Student: What stands out at this site on the target, a YbjN domain-containing protein from Oxalobacteraceae?

Tutor: A methionine in a loop, offering both a greasy side chain and a backbone that a strand can pair with. None of these binders has been made or tested, so the structures and binding effects are all predictions.

Student: The target sequence is: MDANLFTQSETNGLQMRDVSLFDDGSGGSCTLHVQTSPFQAQVVFFFDDPSLSAFVEQLKGLENTLEGQARLGNTYEDPYIRFVGNGMGHVIVDGVLQVSGDHMQRLEFEFRTDQTALGPFIQGLLEVAESNKL

The starting minibinder, 79 residues long, is: GKTETFEQDGLRFQLNMLGPKTANLVAQDIKDPENEIVLLVKLVDGKLDFVSEKMKQVFNEFVKDPASAEIIIEILKAN

Predicted starting complex, target first:
Amino acid sequence: MDANLFTQSETNGLQMRDVSLFDDGSGGSCTLHVQTSPFQAQVVFFFDDPSLSAFVEQLKGLENTLEGQARLGNTYEDPYIRFVGNGMGHVIVDGVLQVSGDHMQRLEFEFRTDQTALGPFIQGLLEVAESNKL
Amino acid sequence: GKTETFEQDGLRFQLNMLGPKTANLVAQDIKDPENEIVLLVKLVDGKLDFVSEKMKQVFNEFVKDPASAEIIIEILKAN
């Protein structure tokens, strides 16, 4: 199951693909795709802070109030993704993608969208959560 | 999607149609284009309906001329 942030721009977007939640409710994983011209990246993304449901509630709050933020990542470090509202309907999407191994790869990104992109993304996350019930 | 644009009272408006009676509304200060709002708007019972009270407050604070709202209503009626 996928959750997609479409920005109506071929140069910017974010997709969480093949989202899988851990059985113990501690977090999950996905293949994260980010397009942020001139870059694009695909990484395995693990997340456990906050819970997916709490992240969804943060996104709903941002959609409803146009302010605040929603962040999905882990407790201590990068990587993460973040959505920040400005109170006027704009949403800044930013984050850090990181792959560790023999050689470190790191992408710090930022792009702008608006609150109308949030509804479909939230709905995708809700469908992922529903499909992962045990 | 279909896009309708107009200017009124020093603001430039753009409605990007998302479906029947529903649009993404951009309102931008012509003299300061970075000063803009982006709201989801619907037409319900002949009136503009915003997703939340906050969106309605943001619209009312930014869009002062009631003629602007009437033009938005007529655009939404036509779709």

How do they meet?

Tutor: That methionine is the target's M88. The binder's fourth strand pairs with its backbone through V38, while binder residues I37 and F62 rest against it. Nearby, the binder's E36 meets the target's H90 and R112, and its first helix lies along target residues T65 to E67.

Student: Does G19->E + V26->Y in the binder cost us any binding?

Tutor: No, it is predicted to gain binding, and this mutant becomes the parent sequence. Position 19 has no lasting target contact either way. On the third strand, valine had none either, but the longer tyrosine hydrogen-bonds to the target's Q8 and T116. That reach is a plausible cause, though the mutations come together.

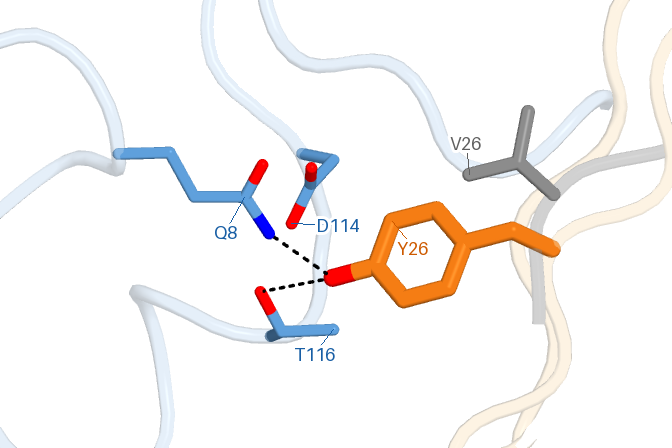
V26->Y near Q8, D114 and T116, with the old side chain gray, the new one orange and target residues blue. Each close-up shows one of several predicted models, with close polar atoms joined by dashes; some don't hold up in repeat predictions, and the text doesn't count them.

Student: Does A67->E improve the fit?

Tutor: No, predicted binding is about unchanged, so the parent sequence stays. The binder's position 67 is on its second helix, where neither alanine nor glutamate finds a steady partner on the target.

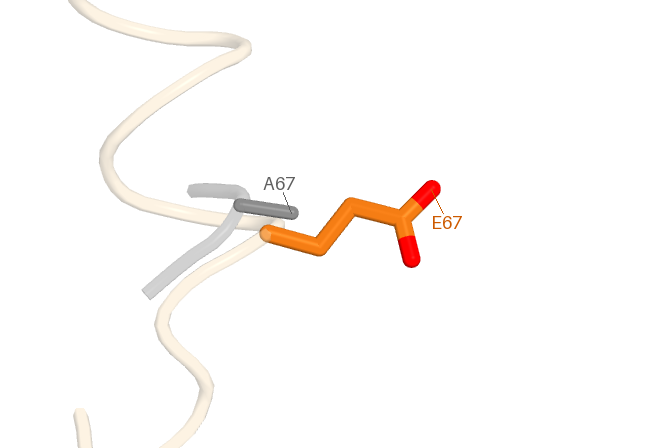
A67->E, with no target residue close enough to draw.

Student: Suppose we introduce N24->A + L39->K. What happens?

Tutor: Predicted binding falls sharply, with no reliable placement for the mutant. On the third strand, N24 lay against the target's T116, and on the fourth, L39 grazed its L66 and Q115. Alanine shortens the first side chain, and lysine may force a charge into a partly buried spot. Either could be responsible.

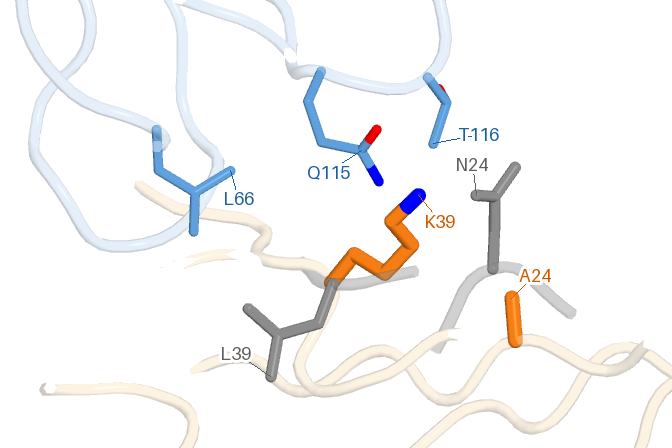
N24->A + L39->K laid onto the parent sequence's pose, near target L66, Q115 and T116.

Student: Is there a price for E36->A?

Tutor: Yes, the model loses binding. Glutamate made a backbone hydrogen bond to the target's H90, and alanine keeps it, so the contacts don't explain the loss. Alanine's weaker preference for strands is one possibility.

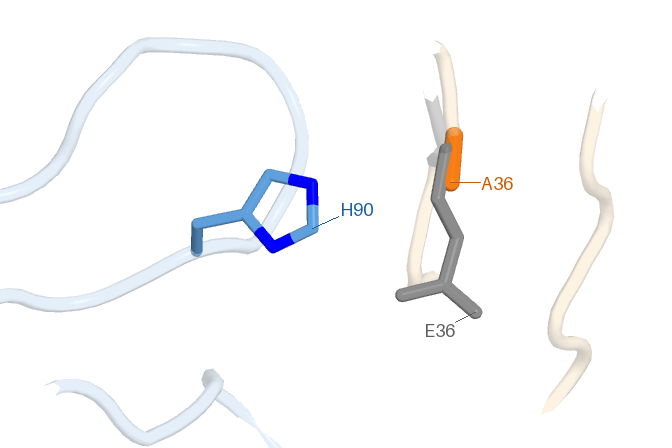
E36->A beside target H90.

Student: Does L39->A make the surfaces more complementary?

Tutor: No, computed binding worsens. Leucine brushed the target's L66 and Q115, and alanine brushes Q115 and T116. Elsewhere some contacts form, but salt bridges from binder E34 to target R112 and binder K54 to target E67 disappear. Leucine may be supporting the surrounding structure more than gripping the target.

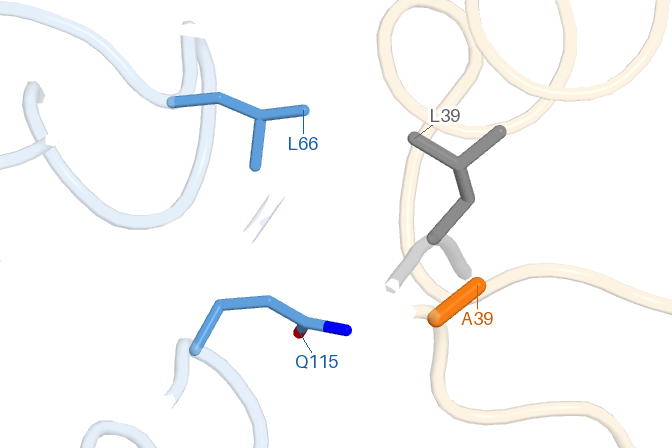
L39->A near target L66 and Q115.

Student: What happens with E36->P?

Tutor: Predicted binding drops steeply, and the complex no longer takes a dependable shape. Glutamate's backbone bonded to the target's H90. Proline has no amide hydrogen to donate and bends strands, so it probably disrupts this edge of the binder.

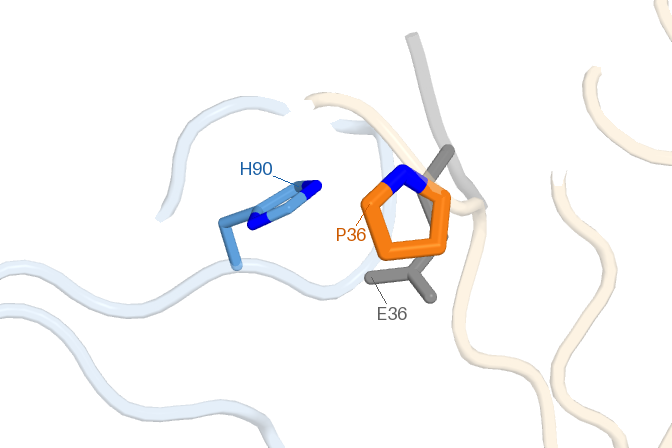
E36->P beside target H90.

Student: Do we give anything up with M55->I + V58->G?

Tutor: Yes, binding is predicted to weaken, and the docking becomes uncertain. Both are in the first helix, where M55 leaned on the target's L66 and V58 skimmed G87 and M88. Glycine can loosen a helix, and isoleucine branches close to the backbone, but I can't separate their effects.

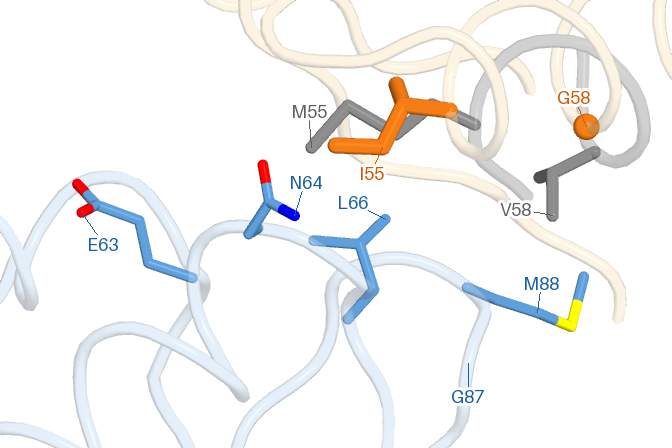
M55->I + V58->G near target E63, N64, L66, G87 and M88.

Student: Does V38->M give a better fit?

Tutor: No, modelled binding is far worse, with no trustworthy arrangement of the pair. Valine paired its backbone with the target's M88 and nestled against G89, D114 and Q115. A short, branched side chain suits a strand in close quarters, and the longer methionine probably crowds that pairing.

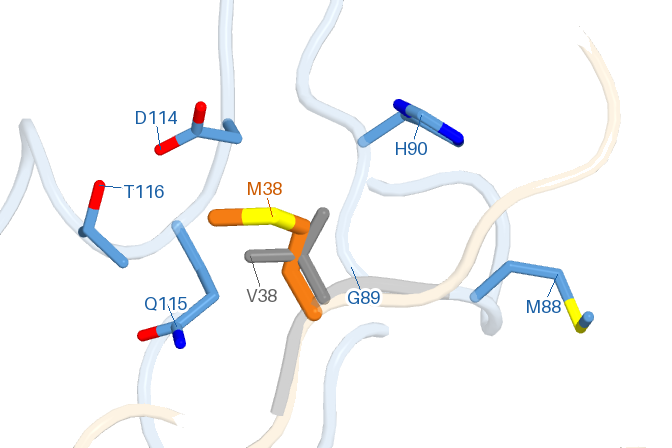
V38->M among target M88, G89, H90, D114, Q115 and T116.

Student: Say we make S52->I. How does binding respond?

Tutor: It decreases in the prediction. This loop serine hydrogen-bonded to the backbone of the target's N64. Isoleucine still touches N64 but has no hydroxyl, which suggests that the polar bond is worth more than added bulk.

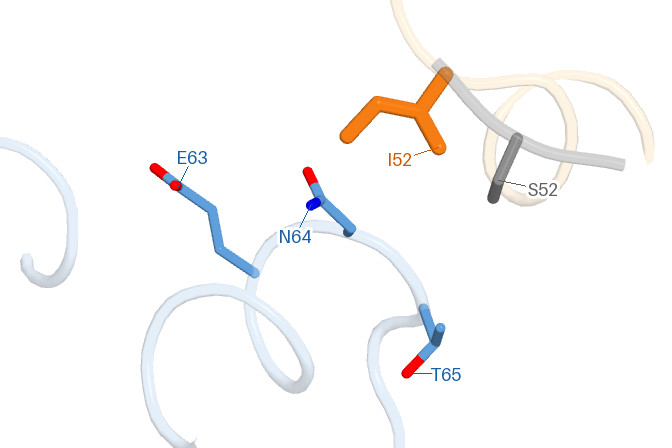
S52->I near target E63, N64 and T65.

Student: Does K54->R + V58->Q cost anything?

Tutor: Yes, predicted binding declines, and the binder's position is left in doubt. K54 formed a salt bridge with the target's E67, and V58 lightly touched G87 and M88. Arginine keeps the charge with a different shape, while glutamine brings a polar group near a greasy residue. The pair doesn't tell us which matters.

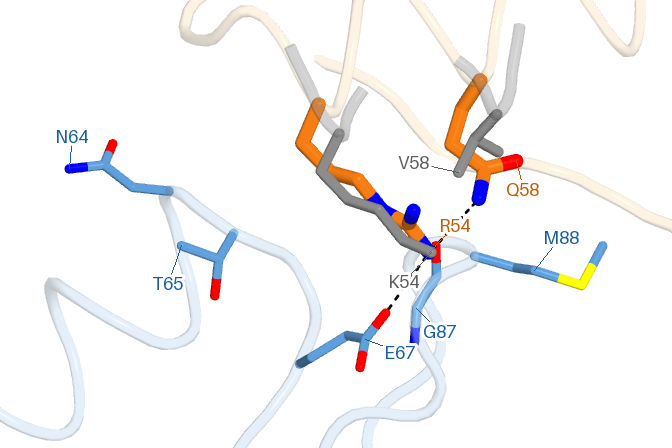
K54->R + V58->Q near target N64, T65, E67, G87 and M88.

Student: Does I37->P + F62->L improve complementarity?

Tutor: No, computed binding is much worse, and no convincing complex emerges. Both original side chains pressed on the target's M88. Proline may distort the strand right beside V38, and leucine offers less surface than phenylalanine, so both are suspects.

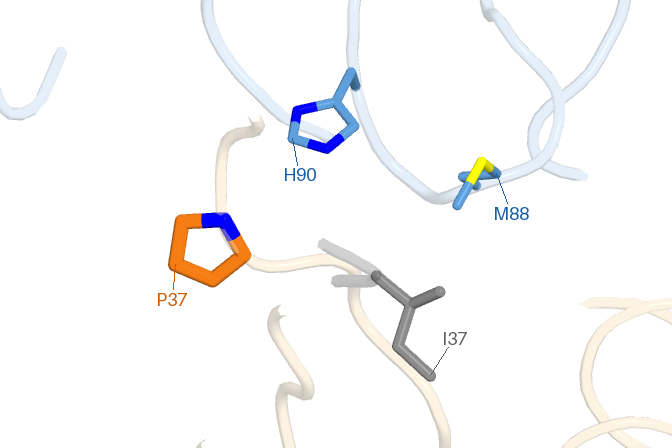
I37->P laid onto the parent sequence's pose, near target M88 and H90.

Student: And if we introduce Y26->L + I37->L?

Tutor: Binding is expected to decrease. Leucine at 37 still meets the target's M88, but leucine at 26 loses tyrosine's hydrogen bonds to Q8 and T116 and makes no lasting contact. That points toward the tyrosine, without clearing the other mutation.

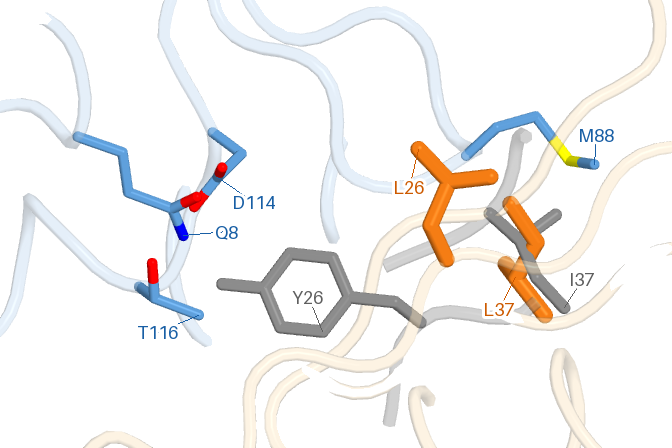
Y26->L + I37->L near target Q8, M88, D114 and T116.

Student: Does M55->T cost us binding?

Tutor: No, it brings a large predicted gain and becomes the parent sequence. Methionine lay against the target's L66, whereas threonine hydrogen-bonds to Q115. Farther off, the binder's N16 and N24 now reach the target's Q8, and its L18 reaches T116, although a few other contacts go. The smaller side chain may let the whole binder settle differently.

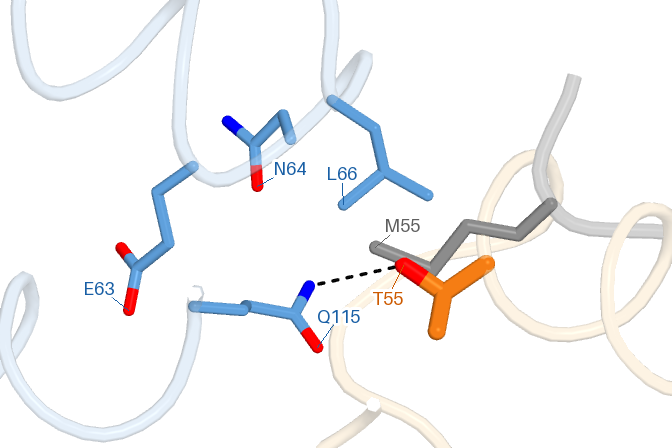
M55->T near target E63, N64, L66 and Q115.

Student: Does L39->F + F62->W tighten the fit?

Tutor: No, predicted binding worsens greatly. Phenylalanine presses on the target's L66, which leucine only brushed, and tryptophan keeps the contact with M88. But binder residues L18, N24 and V58 lose their respective contacts with T116, Q8 and L66. Together, the larger side chains may prop the interface apart.

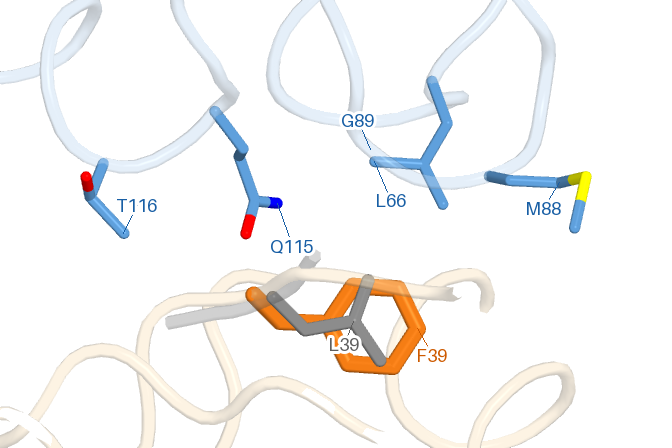
L39->F near target L66, M88, G89, Q115 and T116.

Student: Suppose we make N24->R. What follows?

Tutor: Binding increases in the model, and this is the new parent sequence. Asparagine touched the target's Q8 and T116 and hydrogen-bonded to D114. Arginine keeps both contacts and forms a salt bridge with D114. The charge pairing plausibly outweighs the hydrogen bonds lost from binder N16 to Q8 and from the backbone of binder E36 to H90.

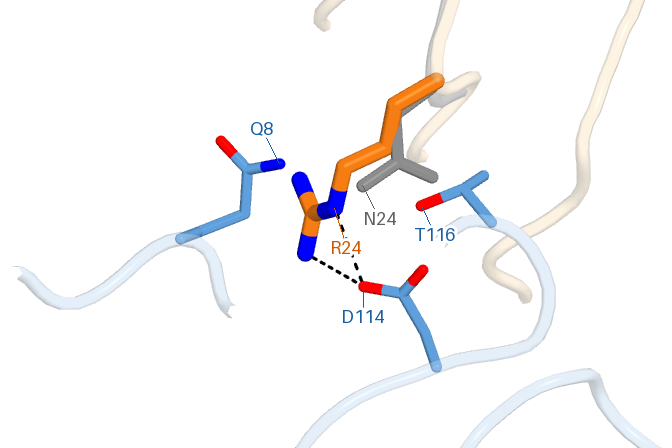
N24->R near target Q8, D114 and T116.

Student: Is binding sacrificed with E36->Y + L39->V?

Tutor: No, it is predicted to hold about level, and the parent sequence stays. In this parent sequence, E36 bonds to the target's H90 and forms a salt bridge with R112. Tyrosine lies against H90, bonds to it through the backbone and hydrogen-bonds to R112. Valine at 39 just grazes Q115 and T116. Both residues suit strands, which may be why the pair is tolerated.

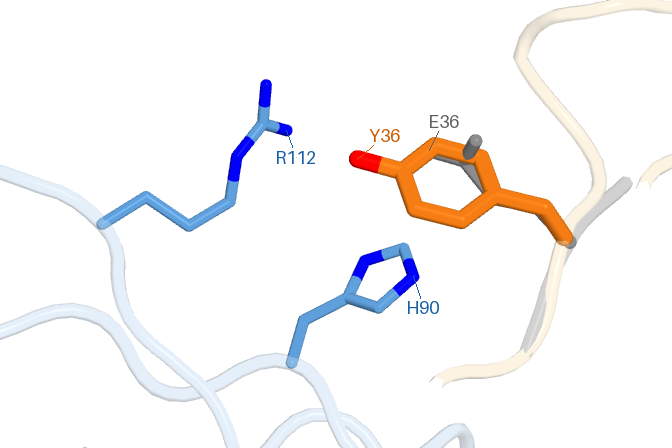
E36->Y beside target H90 and R112.

Student: Does F62->Y improve the interface?

Tutor: No, computed binding is essentially unchanged, so we keep phenylalanine. Either ring rests on the target's M88, and the added hydroxyl finds no target partner. Elsewhere, hydrogen bonds appear while binder E36 loses its salt bridge to R112.

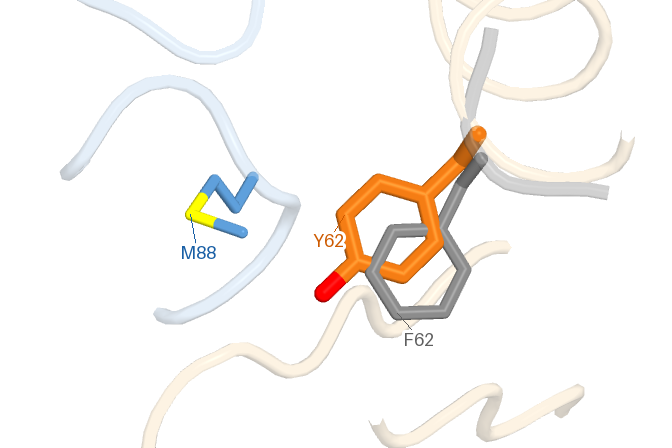
F62->Y beside target M88.

Student: What happens with E19->A + T55->A?

Tutor: Predicted binding stays about where it is, and the mutant isn't carried forward. Position 19 still has no steady contact. Alanine at 55 gives up the hydrogen bond to the target's Q115 and only skims N64, L66 and Q115. Unless the mutations offset each other, threonine's advantage over methionine probably owes more to size than to that bond.

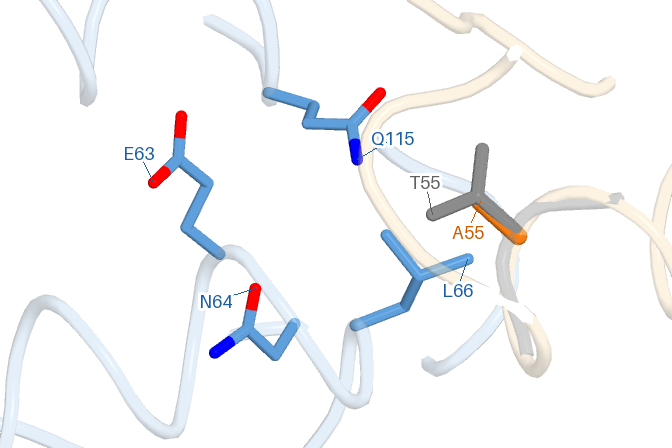
T55->A near target E63, N64, L66 and Q115.

Student: Which design is best overall?

Tutor: The one carrying G19->E + N24->R + V26->Y + M55->T. It is predicted to bind far better than the start, with a confidently modelled interface.

Its sequence is: GKTETFEQDGLRFQLNMLEPKTARLYAQDIKDPENEIVLLVKLVDGKLDFVSEKTKQVFNEFVKDPASAEIIIEILKAN

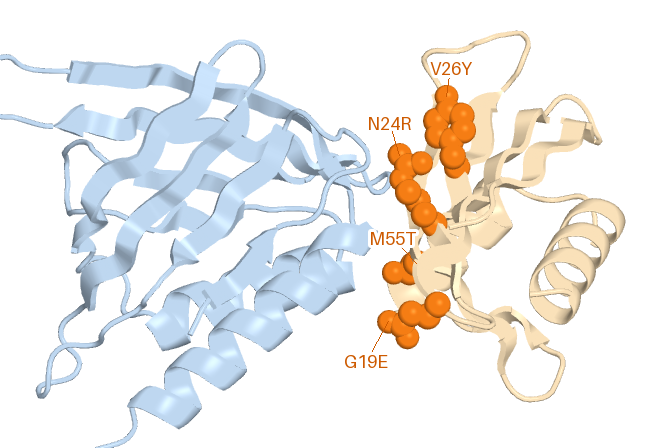
The final complex, with the target pale blue, the binder pale orange and side chains that differ from the start as orange spheres.

Student: So what does this target want from a binder?

Tutor: The predictions favor an intact strand against the target's M88, with compact valine at binder position 38, flanked by hydrophobic I37 and an aromatic ring at 62, either phenylalanine or tyrosine. Position 36 does well with glutamate facing H90 and R112, and tyrosine is tolerated there alongside valine at 39.

They also favor arginine at binder position 24 for the target's D114, serine at 52 for the backbone of N64, and a small residue at 55 near Q115. Lysine at 54, facing E67, and valine at 58 are worth keeping, though neither was changed alone. Tyrosine at 26 looks useful earlier on, but it is not among the final design's main contacts.

What they disfavor is proline in the fourth strand, methionine at 38, alanine at 36 or 39, isoleucine in place of the serine at 52, and enlarging 39 and 62 together.